# Mutational analysis of a nanobody designed against a PIN domain-containing protein

The target was a PIN domain-containing protein from Chloroflexota.

Target sequence: MMRIDVALEGVARLGVDSAPFIYYIEEHPTYLAHVAPVFLAADTAQIELVTSTITVSEVLIHPLRLGADHLRDEYLDLFLNSANLEIQSIDIDVAQRAAALRVAHNIRLPDALQIGAALHAGCTAFLTNDRQLSRVNDLRVLIVDDFDPV

Starting nanobody, numbered sequentially along the chain: QVQLVETGGGLVQAGGSLRLSCAASGRTSPFTGMAWFRQAPGTEREFVALIFVNGDTSYADSVKGRFVISRDNDKNMAYLQMNSLKSEDTAIYYCGASRSANAELLLSADGYLYWGQGTQVTVSS

All structures and binding effects are model predictions, and experiments might show otherwise.

## Trial 1

After mutation of Ser100 to Arg, predicted affinity fell far below that of the starting design, which remained the reference. This CDR3 serine had only grazed target Glu26, and the variant could not be placed reliably. Despite the nearby acid, a long, charged side chain may not have fitted.

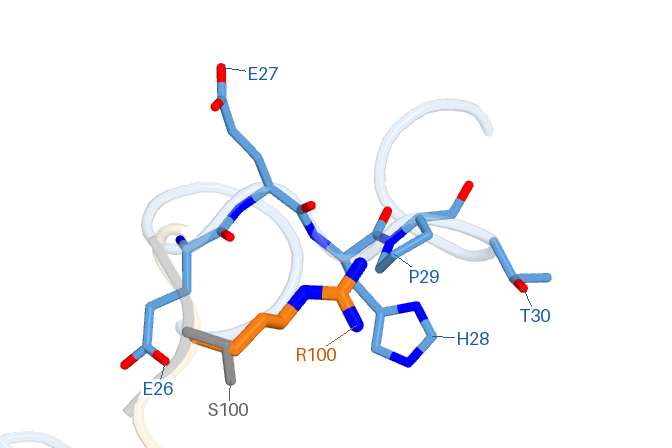
Ser100 to Arg, overlaid on the reference pose near target Glu26, Glu27 and His28, with the old side chain gray, the new one orange and target residues blue. The close-ups each come from a single predicted structure, whose polar contacts are dashed; the text counts only contacts that most of the models share.

## Trial 2

Following mutation of Gly33 to Ala, the target was predicted to be bound far worse than by the reference. No dependable binding mode emerged. This CDR1 glycine had made no stable target contact, so the contacts did not explain the loss.

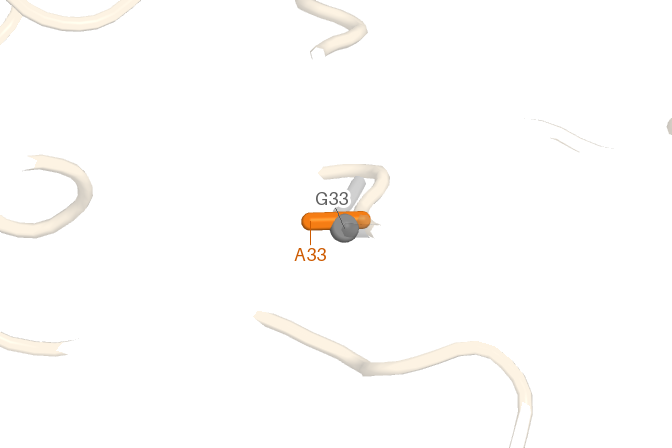
Gly33 to Ala, with no target residue close enough to draw.

## Trial 3

In the model, Leu113 to Tyr appeared neutral for binding and was not retained. The CDR3 leucine had rested against target Pro29, and the larger tyrosine also reached target Leu32, without evident benefit.

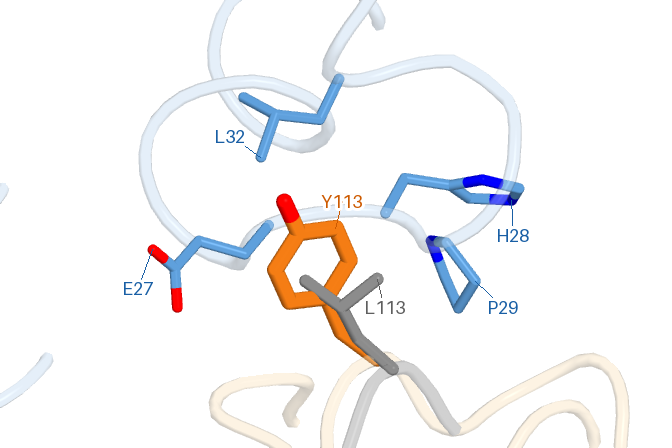
Leu113 to Tyr near target Pro29 and Leu32.

## Trial 4

Together, Asn54 to Phe, Asn102 to Thr, Asp110 to Glu and Leu113 to Arg probably left the binder holding the target far less tightly. Its position became uncertain. In the reference, CDR2 Asn54 had lain against target Leu66 and Leu113 against Pro29, while CDR3 Asn102 and Asp110 had only brushed target Glu26 and Pro29, respectively. Added bulk or charge at these nonpolar contacts may have hurt, but no mutation was isolated.

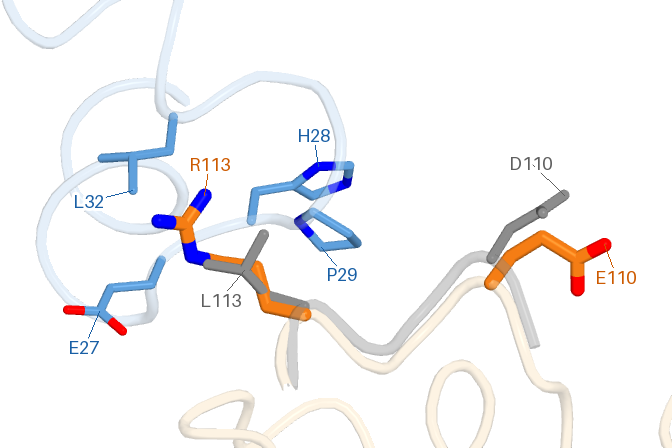
Leu113 to Arg and Asp110 to Glu near target His28, Pro29 and Leu32.

## Trial 5

The variant combining Ser29 to Lys, Gly33 to Ala, Asn102 to Tyr and Ala103 to Glu had increased predicted affinity and became the reference. Tyr102 packed against target Ile22, Glu26 and His62, where asparagine had scarcely reached Glu26. CDR1 Lys29 kept the serine's contact with target His70, while positions 33 and 103 still made no lasting contact.

The broad aromatic ring was a plausible source of the gain, although it was not tested alone. Ala33, harmful by itself, was tolerated in this combination.

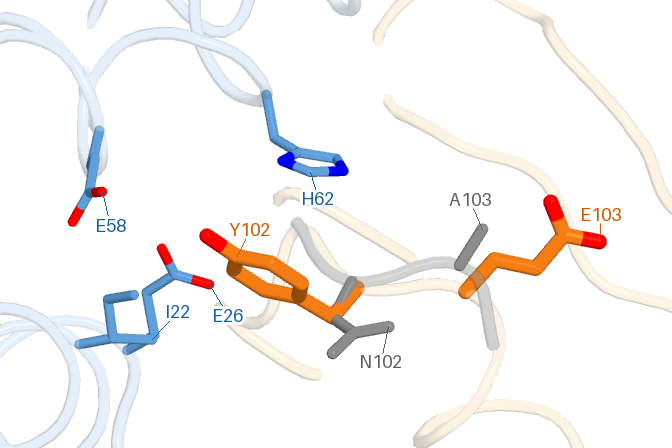
Asn102 to Tyr and Ala103 to Glu near target Ile22, Glu26, Glu58 and His62.

## Trial 6

After mutation of Arg27 to Lys, Asn54 to Gly, Arg99 to Tyr and Leu105 to Val, the binder showed a large loss in predicted affinity. It could not be positioned with confidence. CDR3 Arg99 had formed salt bridges with target Glu27 and Glu74, hydrogen-bonded to the Ile25 backbone and packed against Glu26 and Glu27. Uncharged tyrosine cannot form salt bridges, making it the likeliest cause. However, the other mutations also altered residues that touched the target: Asn54 at Leu66, Leu105 at His28 and, faintly, Arg27 at Glu74.

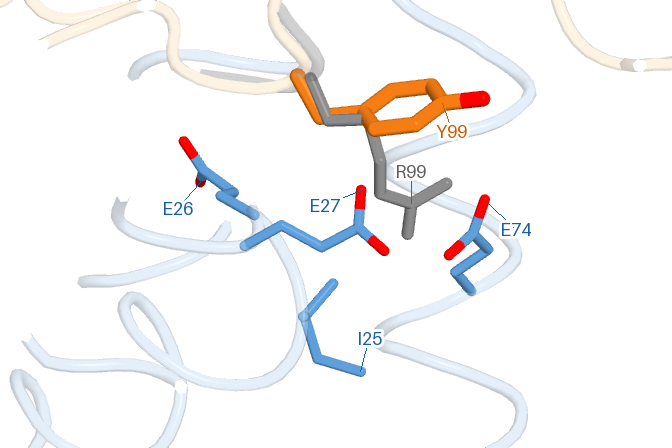
Arg99 to Tyr, overlaid on the reference pose near target Ile25, Glu26, Glu27 and Glu74.

## Trial 7

Following mutation of Glu104 to Asp, the target was predicted to be bound better, and the variant became the reference. Neither acid engaged the target consistently at this CDR3 position, so any benefit of the shorter side chain was presumably indirect.

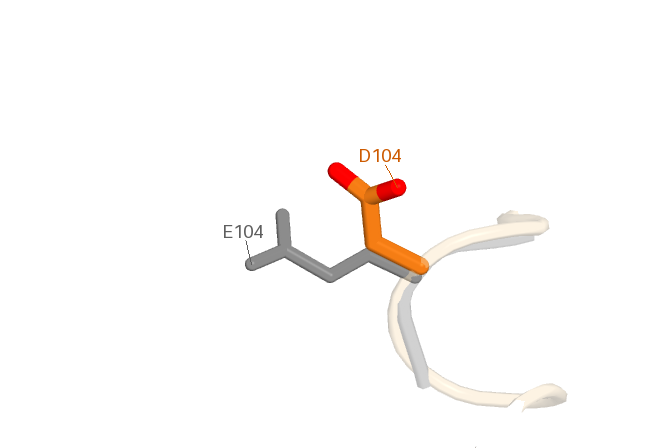
Glu104 to Asp, with no target residue within drawing range.

## Trial 8

According to the model, Pro30 to Ile appeared to boost binding, and it was carried forward. This CDR1 position kept its packing against target His70 and gained a backbone hydrogen bond to it. Binder Thr32 now also hydrogen-bonded to His70 and touched target Leu71, while binder Lys29 left His70 for a salt bridge with target Glu27. Proline restricts the backbone and lacks an amide hydrogen, so replacing it may have let the loop settle more favorably.

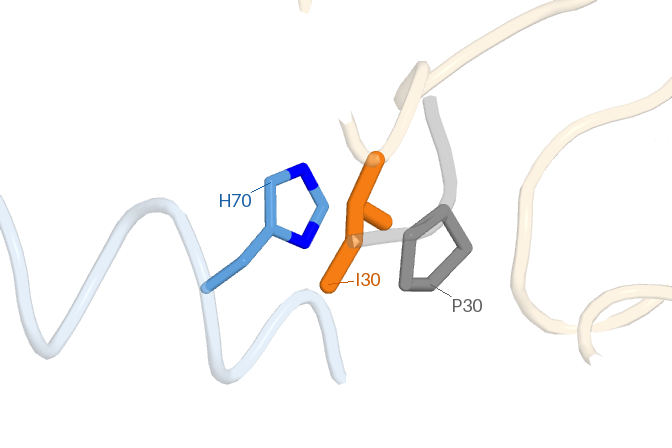
Pro30 to Ile beside target His70.

## Trial 9

Thr32 to Leu probably left the binder holding the target far less tightly than the reference did. No convincing complex was obtained. Leucine is bulkier and lacks a hydroxyl, so it may have crowded the site near target Leu71 while forfeiting the hydrogen bond to His70.

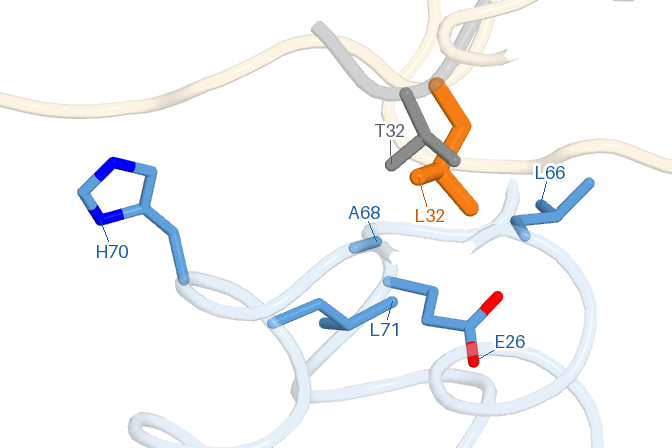
Thr32 to Leu near target Leu66, Ala68, His70 and Leu71.

## Trial 10

The predicted affinity of the variant with Ser58 to Asn, Tyr102 to Trp, Glu103 to Ala and Ala109 to Pro decreased. Trp102 still met target Ile22 and His62 but lost the tyrosine's contact with Glu26, and binder Ala101 gained one with target Pro63. The other mutated positions, in CDR2 and CDR3, had no persistent contacts before or after. The larger ring may have fitted less well, though its effect was not isolated.

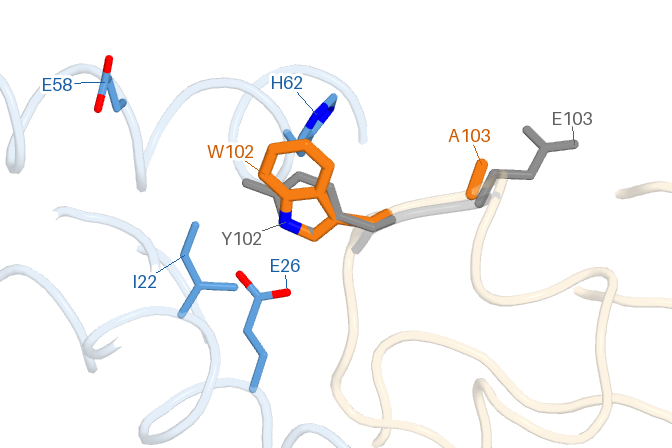
Tyr102 to Trp and Glu103 to Ala near target Ile22, Glu26 and His62.

## Trial 11

After mutation of Tyr112 to Thr, the binder showed a loss in predicted affinity relative to the reference. Both side chains merely skimmed target Pro29, leaving the loss unexplained by contacts. The ring may have helped support CDR3.

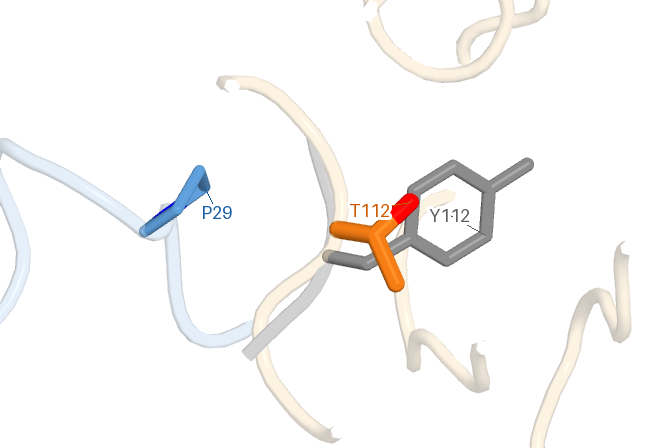
Tyr112 to Thr near target Pro29.

## Trial 12

Following mutation of Phe52 to Arg, the target was predicted to be bound far worse. The variant found no reliable placement. This CDR2 phenylalanine had packed against target Leu66, a hydrophobic partner probably ill suited to a polar, charged side chain.

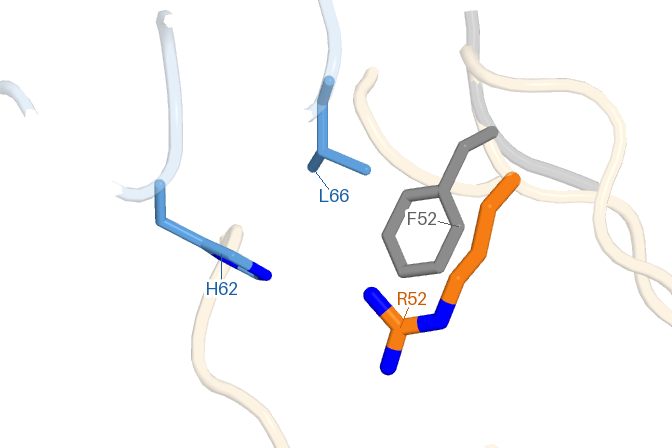
Phe52 to Arg near target His62 and Leu66.

## Trial 13

In the model, Ala109 to Pro appeared neutral for binding, and the reference was unchanged. Neither residue made a sustained target contact. This suggested that the loss in trial 10 arose from its other mutations.

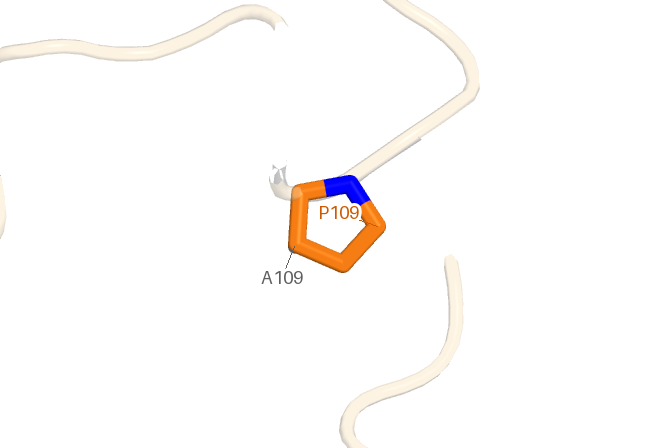
Ala109 to Pro, with no target residue near enough to show.

## Trial 14

Combined, Phe52 to Gln, Ser100 to Asp, Leu105 to Arg and Asp110 to Trp probably left the binder holding the target far less tightly. The complex could not be modelled reliably. Gln52 removed the aromatic partner of target Leu66, and Asp100 introduced an acid where serine had bordered target Glu26. Leu105 had lightly touched target His28 and Pro29, and Asp110 only Pro29. Trials 1 and 12 made positions 100 and 52 plausible causes, but the effects could not be separated.

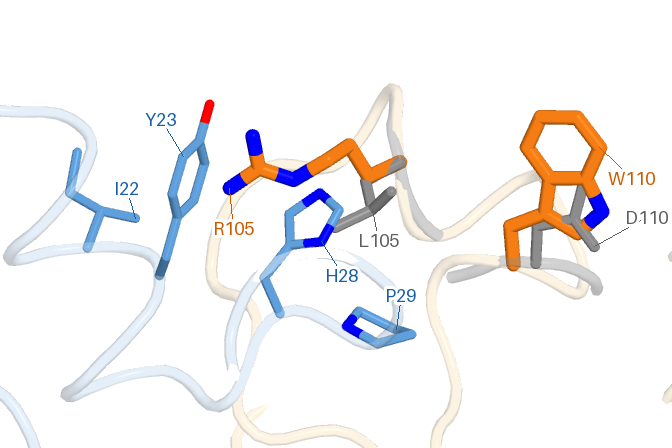
Leu105 to Arg and Asp110 to Trp, overlaid on the reference pose near target Ile22, Tyr23, His28 and Pro29.

## Trial 15

The variant carrying Thr28 to Asp, Ile30 to Pro, Thr32 to Ile and Ser108 to Asp had decreased predicted affinity. Pro30 and Ile32 still packed against target His70 and Leu71, respectively, but neither hydrogen-bonded to His70. Binder Lys29 returned from its salt bridge with target Glu27 to His70, and binder Leu105 settled against target His28. Positions 28 and 108 remained without regular contacts. The loss plausibly reflected undoing the polar interactions gained in trial 8.

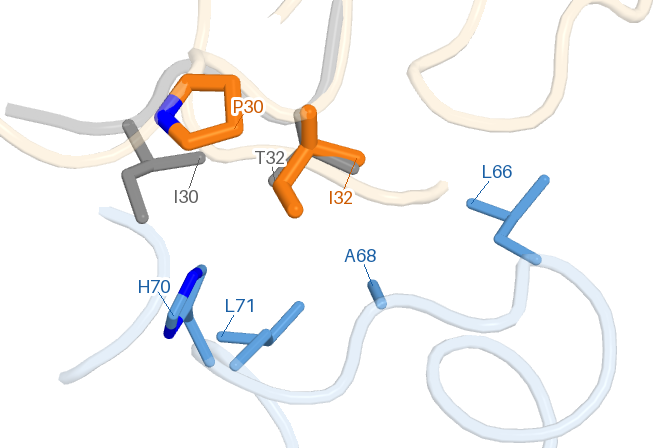
Thr32 to Ile and Ile30 to Pro near target His70 and Leu71.

## Trial 16

After mutation of Thr32 to Lys, the binder showed a large loss in predicted affinity. Its orientation on the target was unresolved. Lysine can donate hydrogen bonds, but was probably too long to reproduce the threonine's fit against target His70 and Leu71.

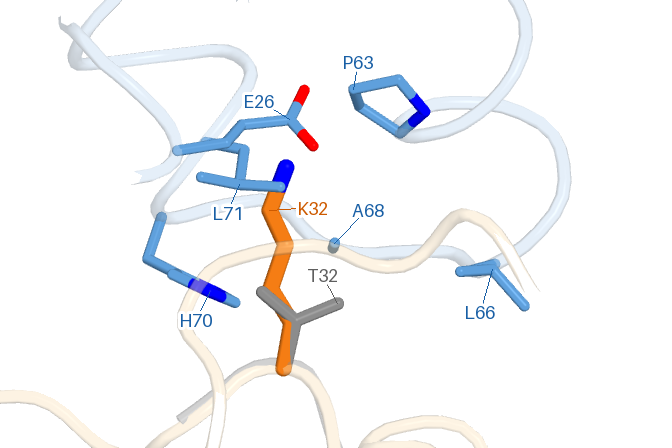
Thr32 to Lys, overlaid on the reference pose near target Glu26, Leu66, His70 and Leu71.

## Trial 17

Following mutation of Ile30 to Leu, Thr32 to Arg, Arg99 to Thr and Tyr112 to Phe, the target was predicted to be bound far worse. No credible arrangement emerged. Thr99 lacked the charge to pair with target Glu27 and Glu74, and Arg32 put another long side chain beside target His70. Either could have sufficed, leaving unknown the effects of the conservative mutations at position 30, against target His70, and position 112, marginally at Pro29.

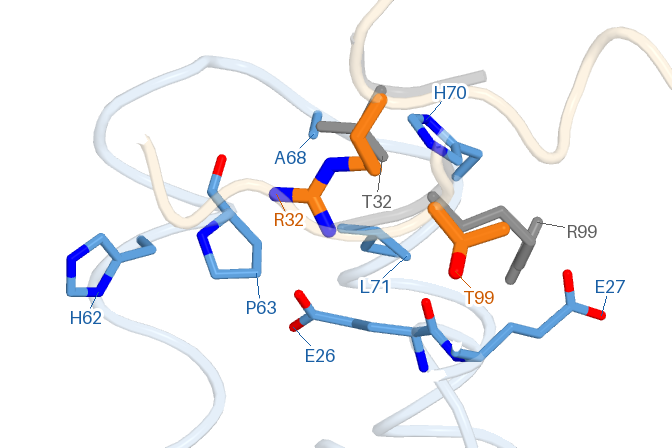
Arg99 to Thr and Thr32 to Arg, overlaid on the reference pose near target Glu26, Glu27, His70 and Leu71.

## Final design and target preferences

The best design came from trial 8 and carried Ser29 to Lys, Pro30 to Ile, Gly33 to Ala, Asn102 to Tyr, Ala103 to Glu and Glu104 to Asp. It was predicted to bind far better than the starting nanobody, with a confidently modelled interface.

Final sequence: QVQLVETGGGLVQAGGSLRLSCAASGRTKIFTAMAWFRQAPGTEREFVALIFVNGDTSYADSVKGRFVISRDNDKNMAYLQMNSLKSEDTAIYYCGASRSAYEDLLLSADGYLYWGQGTQVTVSS

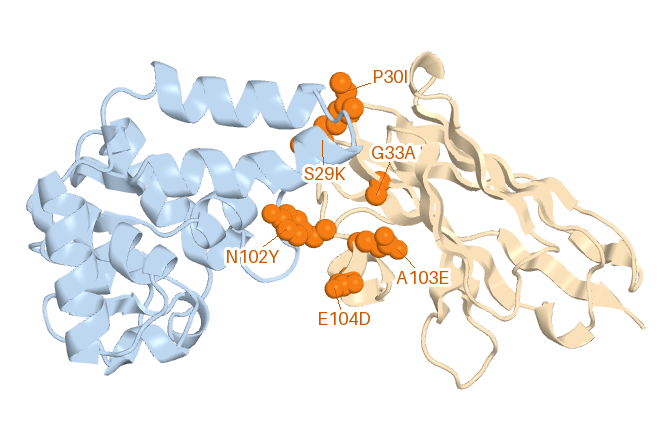
The final complex, with the target pale blue, the binder pale orange and side chains that differ from the start as orange spheres.

The predictions favored positive charge facing the target's acids: binder Arg99 paired with Glu27 and Glu74, and Lys29 with Glu27, which also hydrogen-bonded to binder Tyr114. Tyrosine at binder position 102 appeared to suit the surface formed by target Ile22, Glu26 and His62, beside the backbone hydrogen bond from binder Ala101 to Glu26.

At target His70 and Leu71, the predictions favored isoleucine over proline at binder position 30 and a small, hydrogen-bonding threonine at 32. Target Leu66 appeared to need a hydrophobic partner such as binder Phe52, with Asn54 alongside and Val53 against target Ala68. Away from the contacts, Asp104 was preferred to glutamate.

The predictions argued against larger residues at binder position 32, polar residues at 52, charged residues at 100, threonine at 112 and Ala33 on its own. Both variants lacking Arg99 also fared badly, although each carried other mutations.